Q: What chemical problem does this site on the Hpt domain-containing protein from Xylella fastidiosa pose for a nanobody?

A: Its helices mix exposed nonpolar side chains with amides, hydroxyls and charges. A binder has to cover the greasy parts without burying polar groups unpartnered. Every structure here is computed, and each effect on binding comes from calculation rather than experiment.

Q: Here is the target: MFKGDAAKLVTQLQESVARQQANLLSQAADTLKSSSANVGALALSDAARRIESAAHSGDTKLADTMVALLFTEYERVKSAWGLKIAHRSSTE

And the starting nanobody: QVQLQESGGGLVQAGGSLRLSCAASGNIFSEYLMGWYRQAPGKEREFVAAITRGGNAPYADSVKGRFTISRDNAKNTVYLQMNSLKPEDTAVYYCASGTNDYWGQGTQVTVSS

Computed backbone of the complex, before any changes:
Amino acid sequence: MFKGDAAKLVTQLQESVARQQANLLSQAADTLKSSSANVGALALSDAARRIESAAHSGDTKLADTMVALLFTEYERVKSAWGLKIAHRSSTE
Amino acid sequence: QVQLQESGGGLVQAGGSLRLSCAASGNIFSEYLMGWYRQAPGKEREFVAAITRGGNAPYADSVKGRFTISRDNAKNTVYLQMNSLKPEDTAVYYCASGTNDYWGQGTQVTVSS
Repeated sequence: MFKGDAAKLVTQLQESVARQQANLLSQAADTLKSSSANVGALALSDAARRIESAAHSGDTKLADTMVALLFTEYERVKSAWGLKIAHRSSTE
Repeated sequence: QVQLQESGGGLVQAGGSLRLSCAASGNIFSEYLMGWYRQAPGKEREFVAAITRGGNAPYADSVKGRFTISRDNAKNTVYLQMNSLKPEDTAVYYCASGTNDYWGQGTQVTVSS
């Protein structure tokens, strides 16, 4: 499921940035880019693409900035899932 | 094992300010991201702000320009400065890790009109 896979990938992105593991960061970002695009989460996919580019540069500060931006998009996607499911269950 | 404790909540008039603190026990600052979430009555918990170990701080659109998150790694503490408060900001505020594996018990913020 995309939701569970995305959570694992976002965790991997955070750990890879923290540990300065550029190859793992690039791999997780590439996977998240493709899986997000497949489900129409295009802003999240673009954020993942930017992380992949930052990983290739080796710039730790740029990577930190891009992961922070991705986290914002991921939180928006997560909120949209929770809001729609919970509202339908409790109000209908 | 990590434990989080929020403080600084209370009753404030619209336009006022509050500063929330999140004290962590254990090695919370091995966590790359720390953040604040809030839950108003009858609504889902929503993201407010986060801060990376490097100091980058994404915000929810509804709080940009009014709220500021910061962290003091030496004190193992995360702060949320809330300015220009509105009644819509009324909620229980929670501190959490970016993985959402660790959560505080929450602190109530009430903004009266």

Numbering runs sequentially along each chain, without an antibody scheme. Substitutions are always in the binder, and each candidate is compared with the parent, the best design so far.

Binder Pro58, in CDR2, rests against target Ala68 and Thr72. Is tryptophan in its place an upgrade or a downgrade?

A: A predicted downgrade. No reliable binding arrangement emerges, perhaps because the indole is too large to fit against the helix.

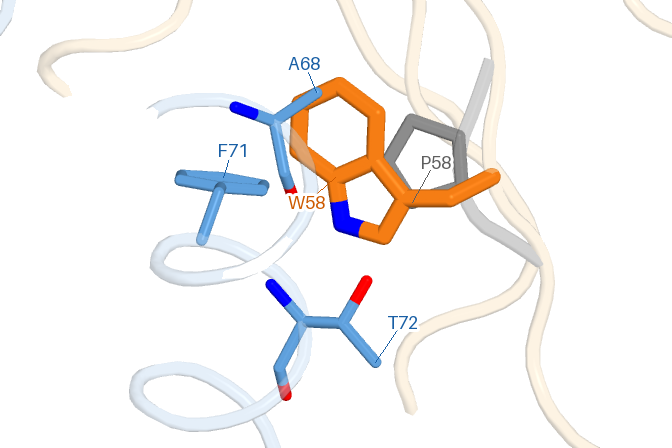
Tryptophan in place of Pro58, overlaid on the parent's pose near Ala68, Phe71 and Thr72, with the old side chain gray, the new orange and the target blue. Throughout, dashed lines are the polar contacts of just the one model drawn; some don't hold up in repeat predictions, and the text doesn't count them.

Q: Asn56 hydrogen-bonds to target Asp64 and Thr65, while Thr99 in CDR3 grazes target Thr11 and Gln14. Would histidine in place of Asn56 and asparagine in place of Thr99 reinforce the interaction?

A: Yes, it is likely reinforced, and this becomes the parent. His56 keeps those bonds and Asn99 packs against target Thr11. Binder Glu31 gains a salt bridge to target Arg19, and binder Tyr32 trades its bond to target Asp64 for one to Glu15. Neither substitution can be credited alone.

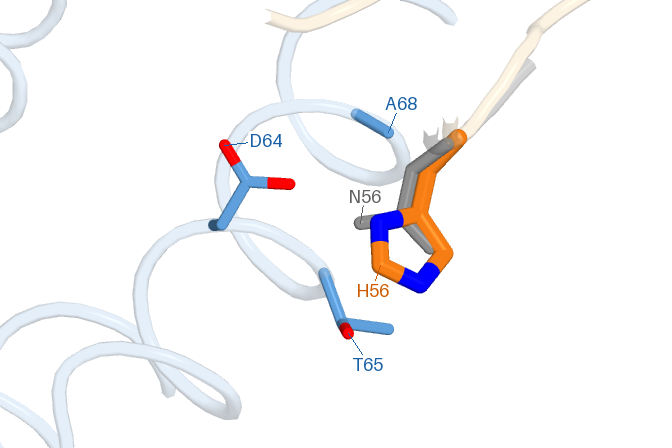
Histidine in place of Asn56, beside target Asp64, Thr65 and Ala68.

Q: The backbone of Gly98, in CDR3, hydrogen-bonds to target Gln14. With leucine in its place, would the complex be more or less stable?

A: Much less stable, by prediction, with no dependable pose. The loop as arranged in this parent may not accommodate the side chain.

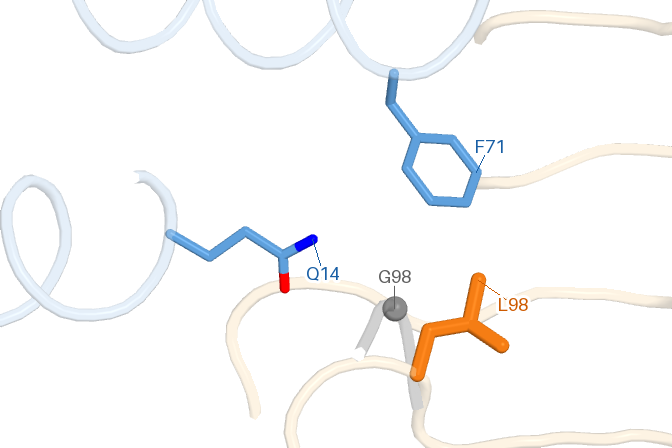
Leucine in place of Gly98, near target Gln14 and Phe71.

Q: Leu33, in CDR1, packs against target Gln14 and Phe71, and its backbone bonds to Gln14. What is the impact of valine in its place?

A: Strongly negative, most likely. Val33 keeps the same partners, but binder Gly98 loses its bond to target Gln14. The shorter side chain may fill the space less well and unsettle the neighboring loop.

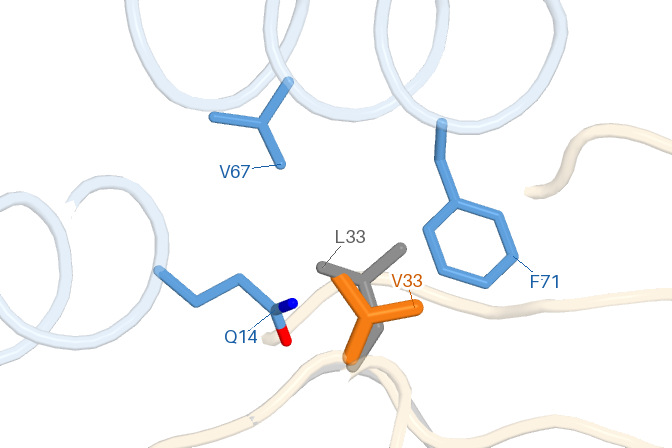
Valine in place of Leu33, near target Gln14, Val67 and Phe71.

Q: Take glutamine in place of Leu33, arginine in place of Gly54, phenylalanine in place of Pro58 and histidine in place of Gly98. On the target, Leu33 and Gly98 engage Gln14, Gly54's backbone bonds to Asp64, and Leu33 and Pro58 touch Phe71. Does this candidate hold on as well?

A: No, it is predicted to hold far less well and finds no settled position. Added bulk and lost nonpolar packing are both plausible causes.

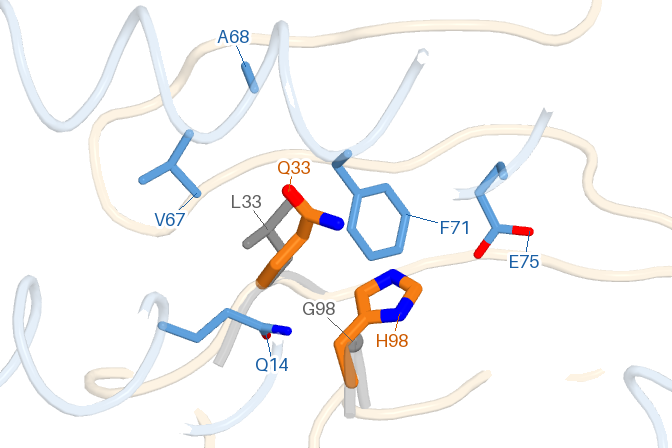
Glutamine in place of Leu33 and histidine in place of Gly98, overlaid on the parent's pose near target Gln14 and Phe71.

Q: Tyr32 packs on target Gln14 and bonds to Glu15, and Gly55 brushes target Asp64. Are glycine in place of Tyr32, tyrosine in place of Leu33, alanine in place of Gly55 and isoleucine in place of Pro58 tolerated together?

A: No, predicted affinity falls sharply and the pose is uncertain. Removing one ring while adding another beside it may disrupt CDR1's fit, though the CDR2 substitutions could also contribute.

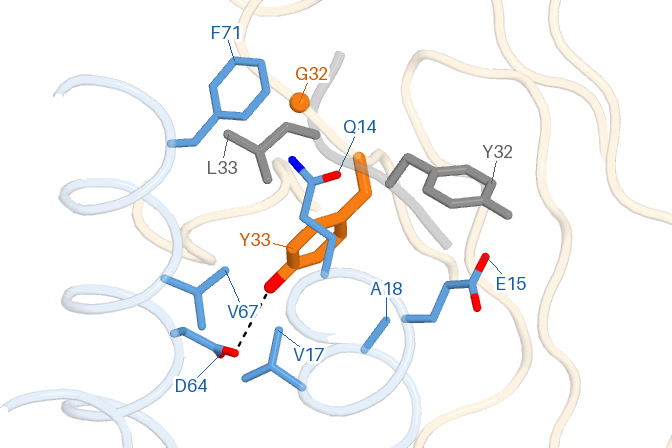
Glycine in place of Tyr32 and tyrosine in place of Leu33, near target Gln14, Glu15 and Phe71.

Q: What about leucine in place of Tyr32 and alanine in place of Gly54, the partners of target Glu15 and Asp64 respectively: upgrade or downgrade?

A: A large predicted downgrade, without a credible pose. Leucine lacks tyrosine's hydrogen-bonding hydroxyl, and alanine may restrict the CDR2 turn. Either could be responsible.

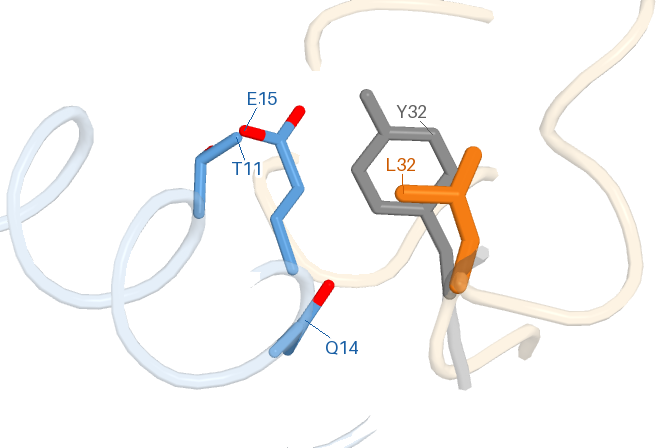
Leucine in place of Tyr32, near target Thr11, Gln14 and Glu15.

Q: Phe29 has no lasting target contact, Arg53 bonds to the backbone of target Ala18, and Thr52 and His56 bond to target Asp64. Would leucine in place of Phe29, asparagine in place of Thr52, tyrosine in place of Arg53 and aspartate in place of His56 reinforce binding?

A: No, it is likely undermined severely, with no clear docking position. One suspect is repulsion between the new aspartate and target Asp64.

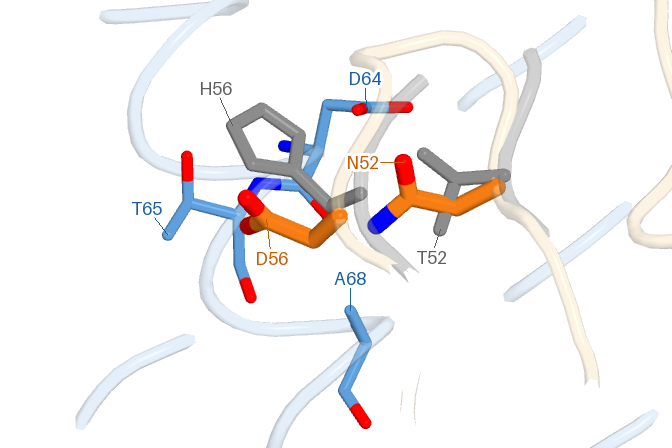
Aspartate in place of His56 and asparagine in place of Thr52, overlaid on the parent's pose near target Asp64, Thr65 and Ala68.

Q: Ser30, in CDR1, only skims target Ala18. Would leucine in its place make the complex more or less stable?

A: Much less stable in the prediction. Leu30 finds no steady partner, and binder Gly54 loses its bond to target Asp64. The contacts don't really explain so large a drop.

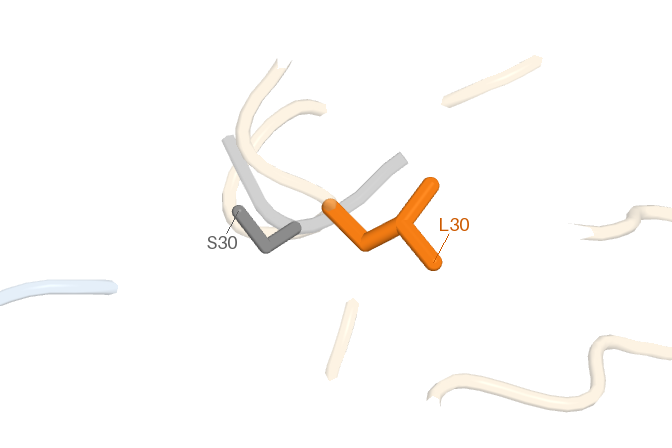
Leucine in place of Ser30, with no target residue close enough to draw.

Q: His56 bonds to target Asp64 and Thr65. How would you describe the impact of tyrosine in its place?

A: Very negative, most likely, and the model cannot place the binder reliably. Tyrosine's longer reach may overshoot partners that asparagine and histidine can meet.

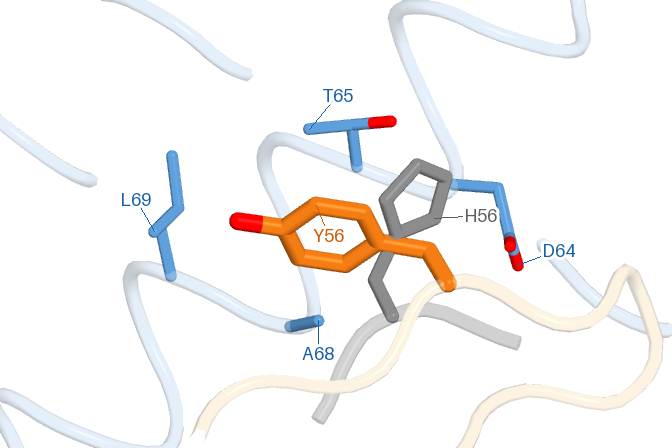
Tyrosine in place of His56, near target Asp64, Thr65, Ala68 and Leu69.

Q: Consider isoleucine in place of both Tyr32 and Gly98, lysine in place of Ala50 and asparagine in place of Thr52. Ala50 packs on target Phe71, and the others bond to target Glu15, Gln14 and Asp64 respectively. Does the candidate hold on as well?

A: No, its predicted hold is far weaker, with no trustworthy pose. Burying lysine against target Phe71 could be costly, but its effect is not isolated.

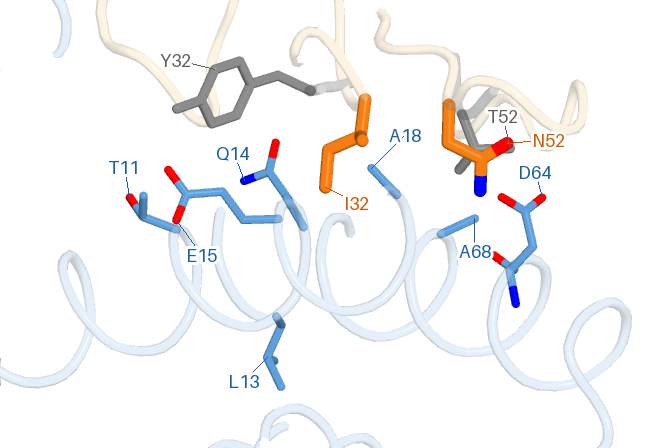
Isoleucine in place of Tyr32 and asparagine in place of Thr52, overlaid on the parent's pose near target Gln14, Glu15 and Asp64.

Q: Pro58 lies against target Ala68, Phe71 and Thr72. Is glycine in its place tolerated without loss of affinity?

A: Yes, predicted affinity even improves, making this the parent. Gly58 hardly reaches the target, but binder framework residue Phe47 now packs on target Thr72. Removing the ring may let the framework settle closer, which also fits tryptophan's poor showing.

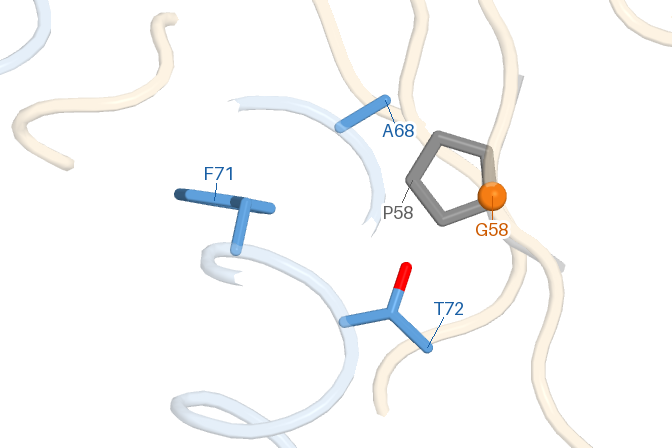
Glycine in place of Pro58, near target Ala68, Phe71 and Thr72.

Q: On the target, Tyr32 bonds to Glu15, Gly58 skims Ala68 and Thr72, Asn99 touches Thr11, and Asn100 bonds to Lys78. Are leucine in place of Tyr32, phenylalanine in place of Gly58, aspartate in place of Asn99 and tryptophan in place of Asn100 an upgrade or a downgrade?

A: A steep predicted downgrade, leaving the pose unresolved. Refilling the space at binder position 58 is one possible cause among several.

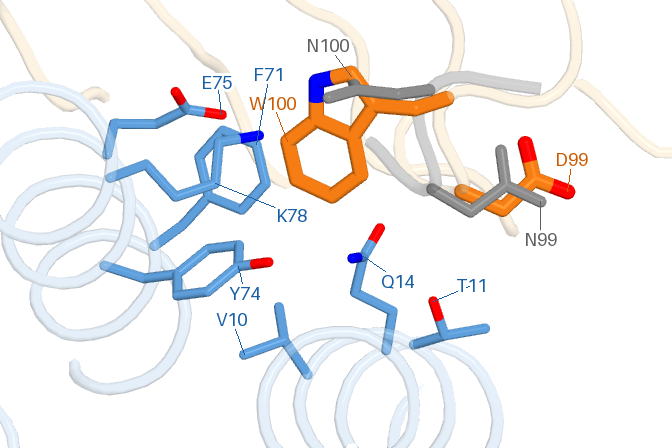
Tryptophan in place of Asn100 and aspartate in place of Asn99, overlaid on the parent's pose near target Thr11, Gln14 and Lys78.

Q: Thr52 bonds to target Asp64 and nestles against Val67 and Ala68. Is arginine in its place likely to reinforce the interaction?

A: No, it is likely undermined badly, and no convincing complex forms. Although its charge complements target Asp64, arginine is probably too long for this spot.

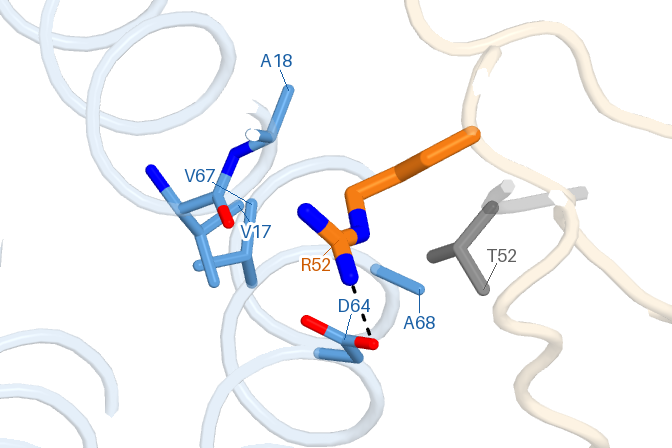
Arginine in place of Thr52, near target Asp64, Val67 and Ala68.

Q: Glu31 pairs with target Arg19 but sits near the like charge of target Glu15. His56 bonds to target Asp64 and Thr65, Gly98 to Gln14, and Asn100 to Lys78. With leucine in place of both Glu31 and Gly98, asparagine in place of His56 and tyrosine in place of Asn100, is the complex more or less stable?

A: More stable, as modelled, so this becomes the parent. The pose shifts: Leu98 packs on target Phe71, Tyr100 takes over target Glu15 from binder Tyr32, and binder Phe29 meets target Ala18 and Arg19. Asn56 bonds to target Asp64, while Leu31 has no steady contact. Leu98 fared badly alone in an earlier parent, so its fit seems to depend on its surroundings.

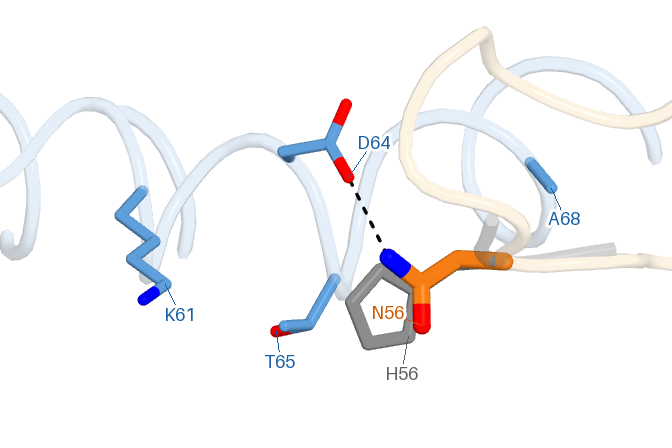
Asparagine in place of His56, near target Lys61, Asp64, Thr65 and Ala68.

Q: Asn56 bonds to target Asp64 and touches Thr65, and Asn99 now packs on target Gln14. What is the impact of histidine in place of Asn56 and threonine in place of Asn99?

A: Positive, most likely, and both are carried forward. His56 packs on target Asp64 and Thr65 without hydrogen bonding. Thr99 bonds to target Gln14 and, through backbone, to Thr11, which binder Tyr100 now also touches. Threonine may suit the shifted pose, though the two effects are not separated.

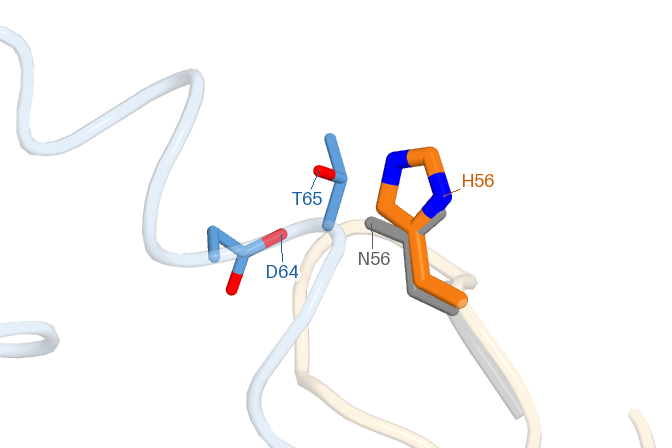
Histidine in place of Asn56, beside target Asp64 and Thr65.

Q: Thr52 and His56 contact target Asp64, while Thr99 and Tyr100 engage target Thr11, Gln14 and Glu15. With asparagine in place of Thr52, aspartate in place of His56, isoleucine in place of Thr99 and glycine in place of Tyr100, does the candidate hold on as well?

A: No, it is expected to hold far less well. Asn52 still bonds to target Asp64, but Asp56 only packs on Thr65, Ile99 only packs on Gln14, and Gly100 loses touch. Binder Arg53 also loses its bond to target Ala18. Lost CDR3 hydrogen bonds and an acid near target Asp64 may both contribute.

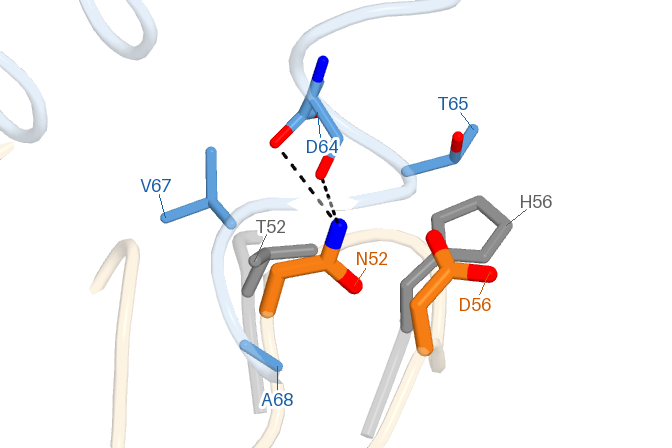
Asparagine in place of Thr52 and aspartate in place of His56, near target Asp64, Thr65, Val67 and Ala68.

Q: Which design is best overall?

A: The one carrying Leu31, His56, Gly58, Leu98 and Tyr100, with Thr99 restored. It is predicted to bind far better than the start, with a confidently modelled interface.

Its sequence: QVQLQESGGGLVQAGGSLRLSCAASGNIFSLYLMGWYRQAPGKEREFVAAITRGGHAGYADSVKGRFTISRDNAKNTVYLQMNSLKPEDTAVYYCASLTYDYWGQGTQVTVSS

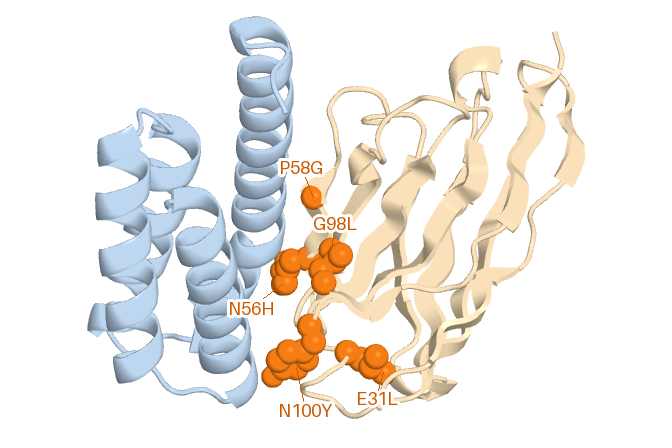
The final complex, with the target pale blue, the binder pale orange and side chains that differ from the start as orange spheres.

Q: What does this target want from a binder?

A: The predictions favor nonpolar cover for target Phe71, from binder Leu33, Phe47 and, in a suitable setting, Leu98. Around it they favor neutral hydrogen-bonding side chains: binder Tyr32 and compact Thr52 for target Asp64, Thr99 for target Gln14, and Tyr100 for target Glu15. Binder His56 rests against target Thr65. In the framework, Tyr37 bonds to target Glu75 and Asp61 pairs with target Arg76.

They also favor leaving room at binder position 58. They disfavor bulk there, arginine at 52, tyrosine at 56, leucine at 30 and valine at 33. Replacing Tyr32 or putting an acid at 56 also looks risky, though those substitutions appear only in combinations.